A tyrosine on a strand of the target, the SsrA-binding protein of Photobacterium profundum, lay against two helices of the starting design, an 82-residue minibinder. Every structure and every change in binding described here was predicted, and none was measured.

Target sequence: MAKKPNKSDNTIAKNRTARHEFAIQDDYEAGLQLQGWEVKAIRNGKVNIAESYVFLRDGEAFISGVTITPLNAASTHVVADPTRTRKLLLNRKEIDKLLGAVNREGQTIVALSMYWKASWVKLKIGTARGKKLHDKRADSKSRDWARDKQRIMKHSTR

Starting binder: DDAFARLAEVIERQARREGSPELRRFVRRLRRAPRTEEALAELVAEQRDRGIALEILSIIATAGGEEFADVAERALRLLRER

Here is the predicted structure of the unmutated complex.
Amino acid sequence: MAKKPNKSDNTIAKNRTARHEFAIQDDYEAGLQLQGWEVKAIRNGKVNIAESYVFLRDGEAFISGVTITPLNAASTHVVADPTRTRKLLLNRKEIDKLLGAVNREGQTIVALSMYWKASWVKLKIGTARGKKLHDKRADSKSRDWARDKQRIMKHSTR
Amino acid sequence: DDAFARLAEVIERQARREGSPELRRFVRRLRRAPRTEEALAELVAEQRDRGIALEILSIIATAGGEEFADVAERALRLLRER
């Protein structure tokens, strides 16, 4: 029996730039539809998510730009595309929320981190109302906060 | 009804919501550029801030649908080559 895993770091990759540059509104844990060679490559730690983007198509979620570098010896005759578009695995409620965030509220979806959850690869994604601006973040956040406060007051006005 | 005009409007709306000078600059350049997929991909790839470029790609892939699917992949390849 394998040793009890620590509850510490199962991280495969992080997108530190996204956390710094975007004000994350909500986050979601997505599965990732992977081929066998990708799972093997991930176990050897050659994954980059920093230059990826998430998009919605036909009621599903996808990610492009994740680089999974193939191992030198492919074990099949499958052509290994390191940056191929990959389907994100989310339940229907989560997809509907993402569609609303993007189509109705003009939010962007960004990949935040990739990690192991038991033997499964998971991707944390987040919706963002906008990109944080440079050193004037406080001024921008005040405007964003005012818009959010006004929206909240509208919905909760008594 | 022009797909490029619709895309520009979506990005401009996002620029206003965020107060993003980078997105606003991108929209201005997009409206003056040739209305071709190649020009759009090159405009995205020329963005110095990769976070902005990736945000634009997400918008293109989502809002542009299949009409711009090849553009997003082309732009991403160009971004990786610089």

That tyrosine, target Y53, touched binder L57 and S58 on helix 4, and A72 and L76 on helix 5. Binder S58 and T62 hydrogen-bonded to the backbone of the same strand, while helix 1 met target E105 and G106. Each round edited the parent sequence, meaning the best design up to that point.

In round 1, R17D was computed against the parent sequence and came out flat for binding. On binder helix 1, the arginine had hydrogen-bonded to the backbone of target E105, close to the like charge of target R129. Aspartate only grazed target G106, and the pose shifted. Relief from repulsion may have offset the lost bond.

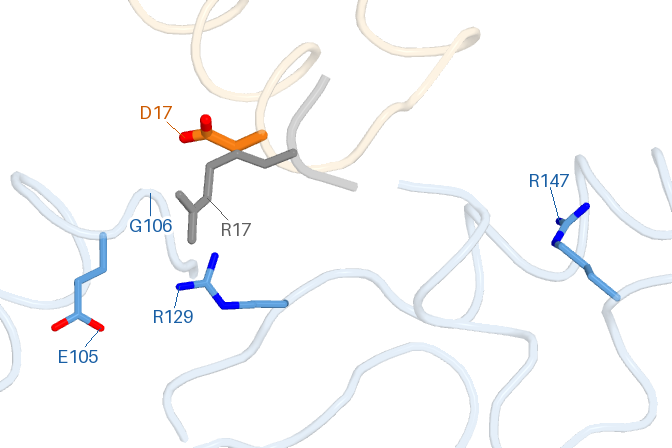
R17D, with the old side chain in gray, the new one in orange, and target E105, G106, R129 and R147 in blue. Each close-up shows one of several predicted models, with close polar atoms joined by dashes; a bond that most other predictions lack is treated as absent in the text.

In round 2, the predicted effect of A69Y on binding was neutral. The helix 5 alanine had scarcely reached target R57, whereas tyrosine rested against it. The binder also shifted, losing the salt bridge from its D49 to target K131, so gains and losses perhaps cancelled.

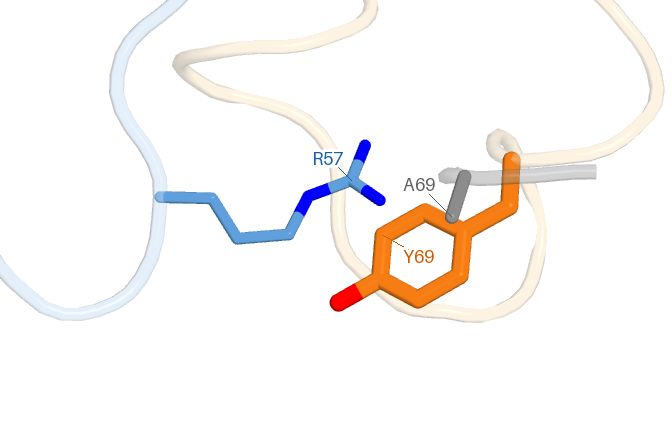
A69Y beside target R57.

Round 3 introduced S20L, and the predicted verdict was neutral for binding. This binder loop serine had no lasting partner, while leucine lay against target K132 and L133. Other contacts rearranged as the pose moved, and the added packing brought no net benefit.

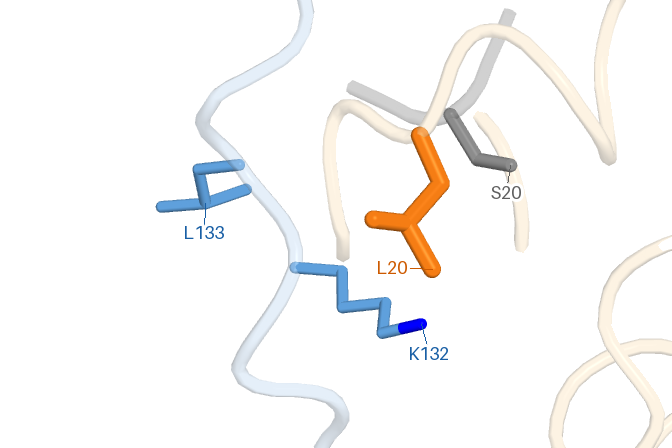
S20L with target K132 and L133.

In round 4, A61M was computed to be positive for binding relative to the parent sequence. Alanine on helix 4 had touched target F55 alone; methionine reached both Y53 and F55, with some movement of the binder. A long, flexible, nonpolar side chain can mould itself to aromatic rings, which plausibly explained the gain. The edit was kept.

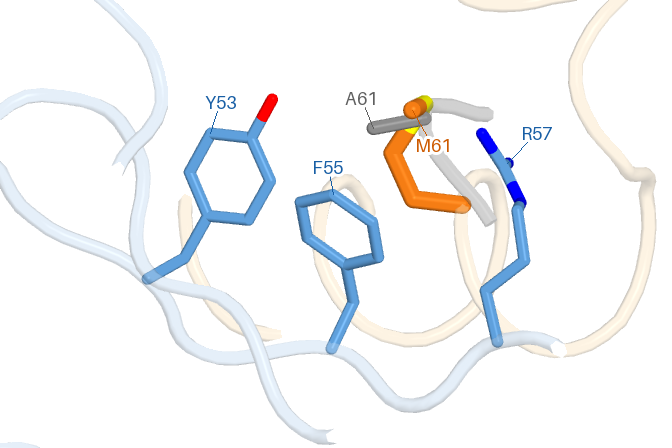
A61M with target Y53, F55 and R57.

In round 5, the modelled effect of R17Q on binding was neutral. The arginine, by now lying against target E105 and G106, gave way to a glutamine that hydrogen-bonded to the G106 backbone. The exchange appeared even, and the parent sequence stood.

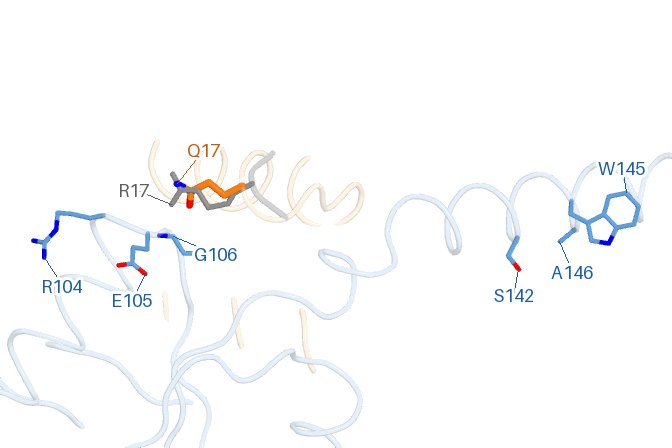
R17Q near target R104, E105 and G106.

Round 6 brought E18Q, predicted to be stabilizing for binding. The helix 1 glutamate had only brushed target G130 and H134. In a shifted pose, glutamine hydrogen-bonded to the backbone of target G106. An amide can donate a hydrogen bond to a backbone carbonyl, as a charged carboxylate cannot, and this was a likely source of the improvement. E18Q joined A61M in the parent sequence.

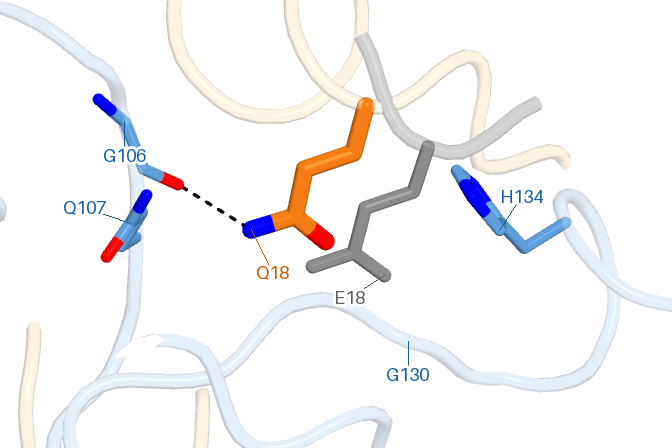
E18Q among target G106, Q107, G130 and H134.

In round 7, D49Y was computed against the parent sequence as strongly negative for binding. The loop aspartate had sat near the like charge of target E21, but tyrosine found no stable partner. The pose shifted, breaking the salt bridge from binder R50 to target E51 and parting binder L54 from target Y53. Removing an apparent repulsion seemed to cost more useful contacts elsewhere.

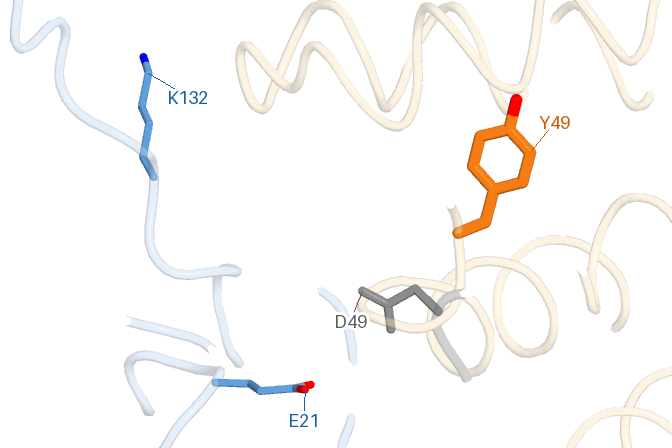
D49Y with target E21 and K132.

Round 8 returned to R17Q, now alongside Q18, and its predicted effect on binding was neutral. Arginine had bonded to the backbone of target N103 and leaned on G106; glutamine merely skimmed that region. New contacts between binder Q18 and target K136 may have compensated.

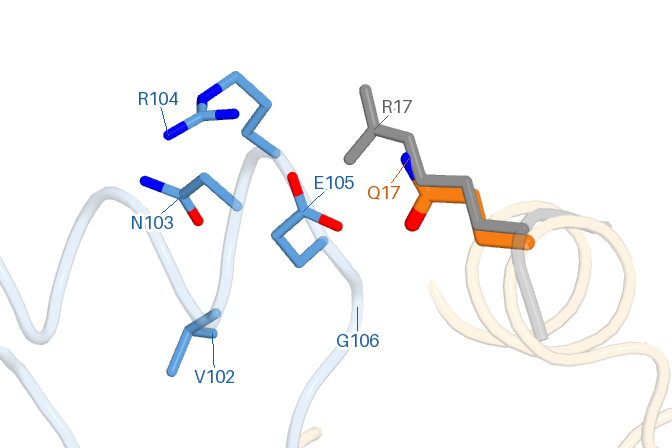
R17Q alongside target residues V102 through G106.

The edit in round 9 was S58M, and the predicted verdict was strongly destabilizing for binding. Serine on helix 4 had touched target Y53 and hydrogen-bonded to the V54 backbone. Methionine met target F55, L56, V102 and I109, but in a different pose. The original arrangement probably depended on a small hydroxyl-bearing residue tucked against the strand.

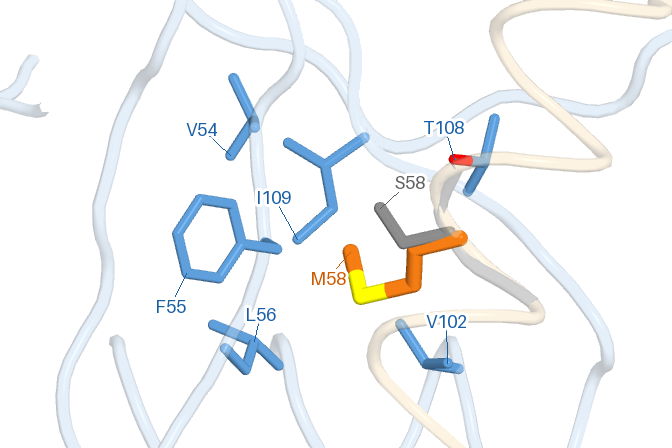
S58M with target V54, F55, L56, V102, T108 and I109, the old binder superimposed on the new pose.

In round 10, L57R was computed to be negative for binding. The helix 4 leucine had covered target Y53, whereas arginine touched target G106 and bonded to its backbone, with the binder docked differently. A charged group was presumably a poor substitute for nonpolar contact with the ring.

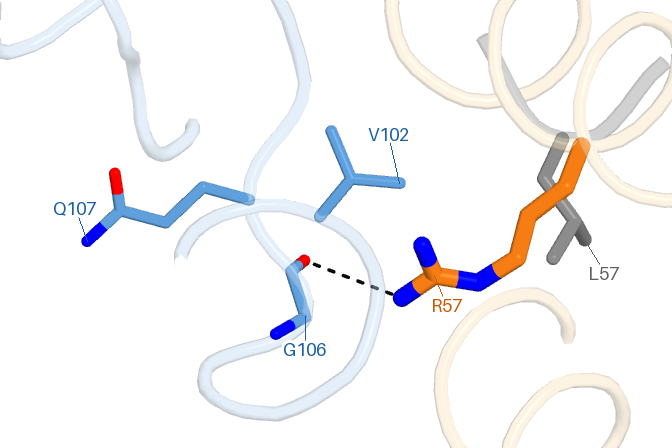
L57R with target V102, G106 and Q107, the old binder overlaid on the new pose.

In round 11, the predicted effect of E55W on binding was strongly positive. Glutamate on helix 4 had rested on target T108. Tryptophan kept that contact and added target F22 and G130, and as the pose adjusted, binder Q18 gained a bond to the target E105 backbone. The broad indole ring likely covered this patch better than a carboxylate, which is costly to bury. E55W was carried forward.

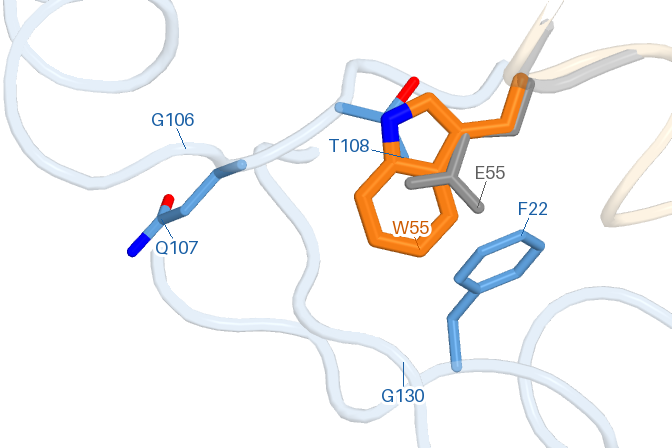
E55W with target F22, T108 and G130.

Round 12 tested R17Y, modelled as destabilizing for binding. Arginine had hydrogen-bonded to the backbone of target R104. Tyrosine lay against target E105 instead, and binder Q18 lost its bond to that residue. Since aspartate and glutamine had been tolerated in earlier parent sequences, the bulky ring was a likelier cause than the loss of charge.

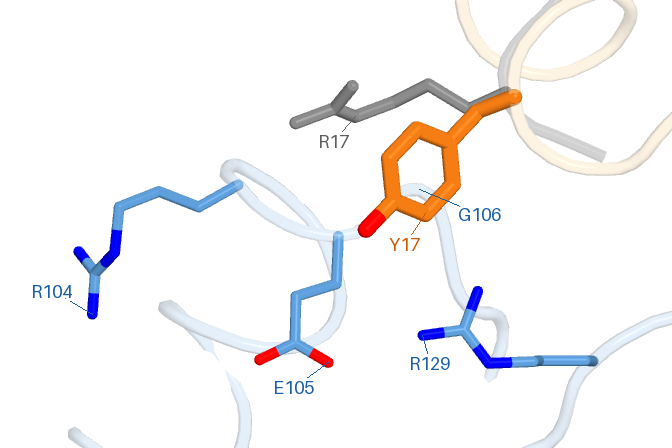
R17Y near target R104, E105, G106 and R129.

In round 13, E66W was computed against the parent sequence and came out positive for binding. The binder loop glutamate had made only glancing contact with target R57. Tryptophan settled against target F55, R57, F62 and T85 and hydrogen-bonded to target D58. Indole offers both a flat nonpolar face and an NH donor, which seemed to suit aromatic residues bordered by an acid. The edit entered the parent sequence.

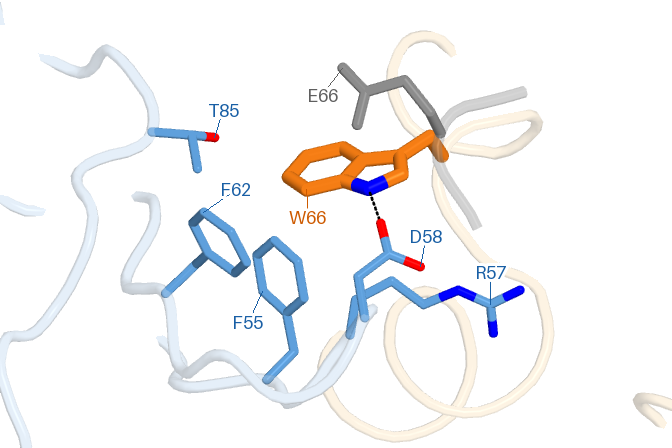
E66W among target F55, R57, D58, F62 and T85.

In round 14, the expected effect of G64V on binding was neutral. Glycine near the end of helix 4 had hardly touched target R57. Valine hydrogen-bonded to it through the binder backbone, so the added side chain apparently contributed little itself.

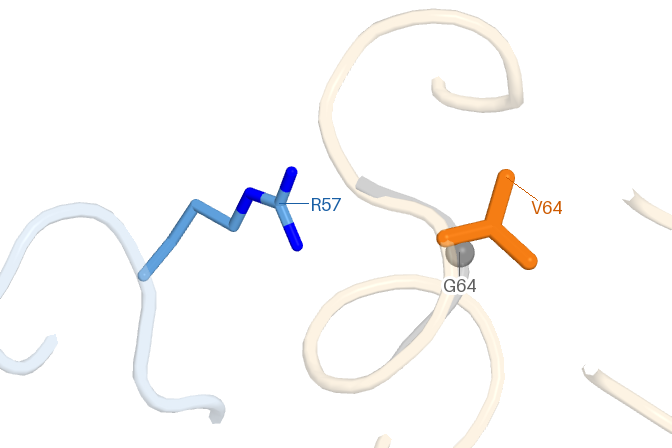
G64V beside target R57, the old binder superimposed on the new pose.

Round 15 introduced L76R, with a predicted verdict of neutral for binding. The helix 5 leucine by then only grazed target E51, Y53 and G65. Arginine reached target G65 and T83, hydrogen-bonding to the latter, but binder R80 lost its hold on G65. One arginine seemed simply to displace another.

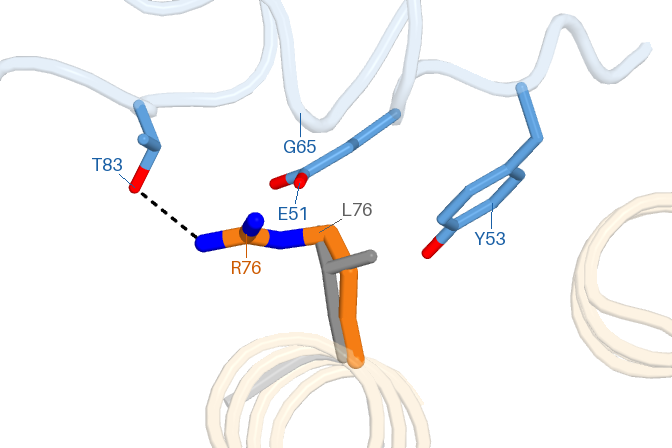
L76R with target E51, Y53, G65 and T83.

In round 16, M61I was computed to be strongly negative for binding. Methionine had spanned target Y53 and F55, while the isoleucine variant could not be placed reliably on the target, leaving no contacts to interpret. Isoleucine is shorter and branches next to the backbone, so it may have fitted poorly where both alanine and methionine had been accommodated.

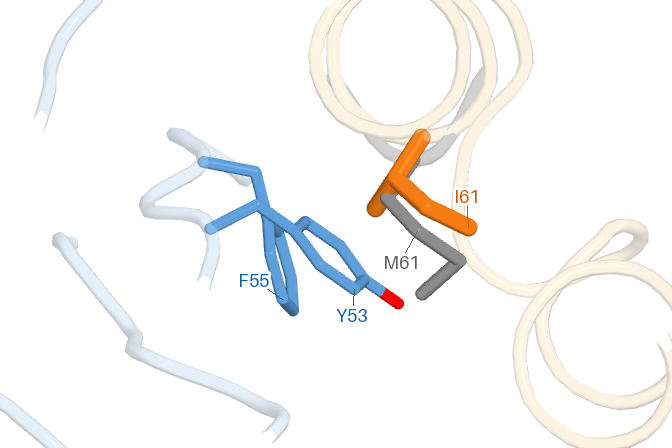
The site of M61I, with target Y53 and F55.

In round 17, the predicted effect of A63Q on binding was neutral. This helix 4 position kept its backbone hydrogen bond to target R57, and glutamine added a side-chain bond to target N103. Such a bond may do little more than replace one made with water.

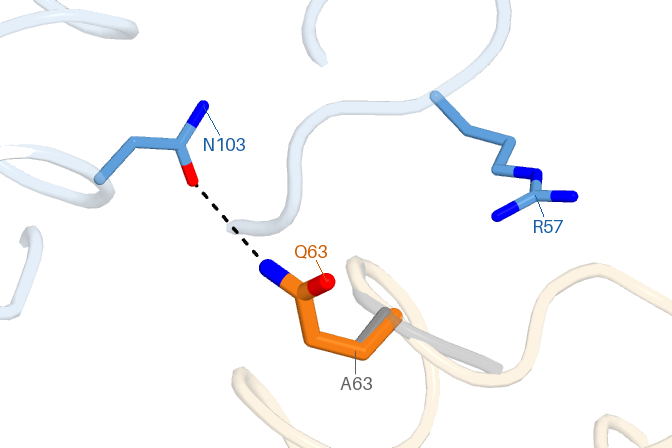
A63Q with target R57 and N103.

Round 18 brought R80N, predicted to be neutral for binding. The helix 5 arginine had formed a salt bridge with target E51 and a hydrogen bond to the G65 backbone; asparagine scarcely reached E51. Those interactions apparently contributed little net stability.

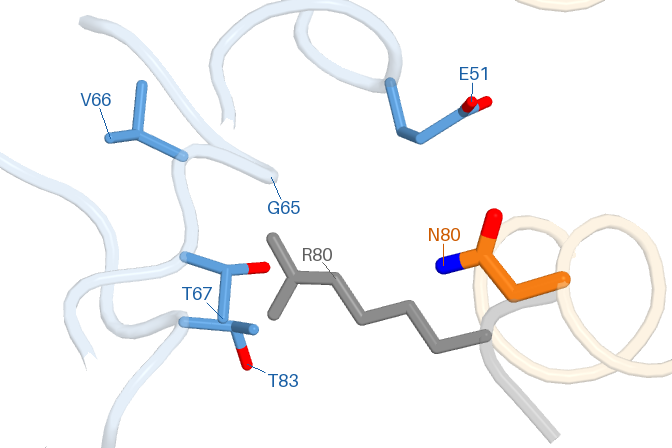
R80N near target E51, G65, V66, T67 and T83.

In round 19, G64S was computed against the parent sequence as strongly negative for binding. Glycine and serine alike only brushed target R57. Elsewhere, binder W55 parted from target F22, and binder T62 lost its backbone bond to R57. The local contacts did not explain so large a drop, especially as valine had been tolerated.

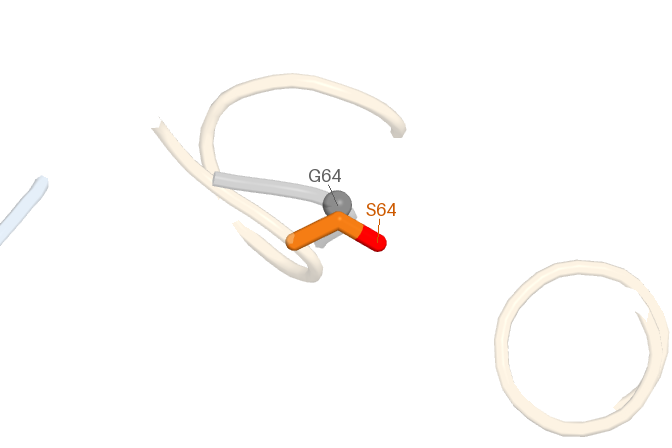
G64S, with no target residue near enough to be drawn.

The best design overall was the parent sequence established in round 13, carrying E18Q/E55W/A61M/E66W. It was predicted to bind far better than the starting design, and its interface was modelled with confidence.

Final binder: DDAFARLAEVIERQARRQGSPELRRFVRRLRRAPRTEEALAELVAEQRDRGIALWILSIIMTAGGWEFADVAERALRLLRER

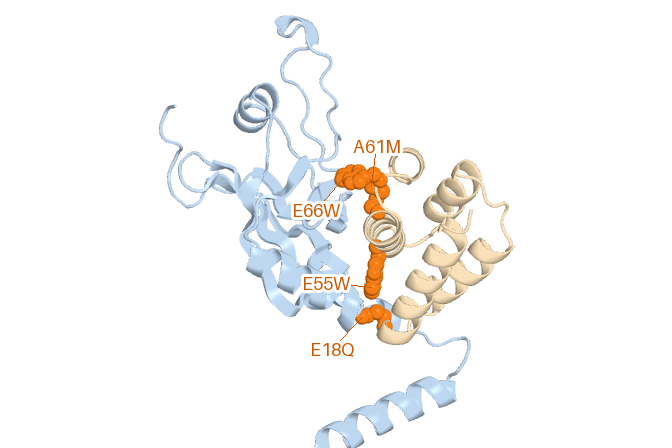
The whole final complex, with the target in pale blue, the binder in pale orange, and side chains that differ from the start as orange spheres.

The predictions favored a binder that laid helix 4 along the target strand from Y53 to R57. Binder S58 and T62 supplied small hydroxyl groups for the strand's backbone, while nonpolar L54, L57 and a flexible M61 covered target Y53, with M61 also reaching F55. Large aromatic residues suited both flanks: binder W55 against target F22 and T108, and binder W66 against target F55, R57 and F62. On helix 1, a neutral amide at position 18 suited the backbone of target E105 and G106.

The predictions disfavored, on the binder, a long nonpolar side chain at 58, arginine at 57, branched isoleucine at 61, tyrosine at 17 or 49 and, for unclear reasons, serine at 64. Extra contacts from binder positions 20, 63, 69 and 76 brought no computed advantage. What the models rewarded most was fuller coverage of the target's aromatic side chains, with the hydrogen bonds along its strand left intact.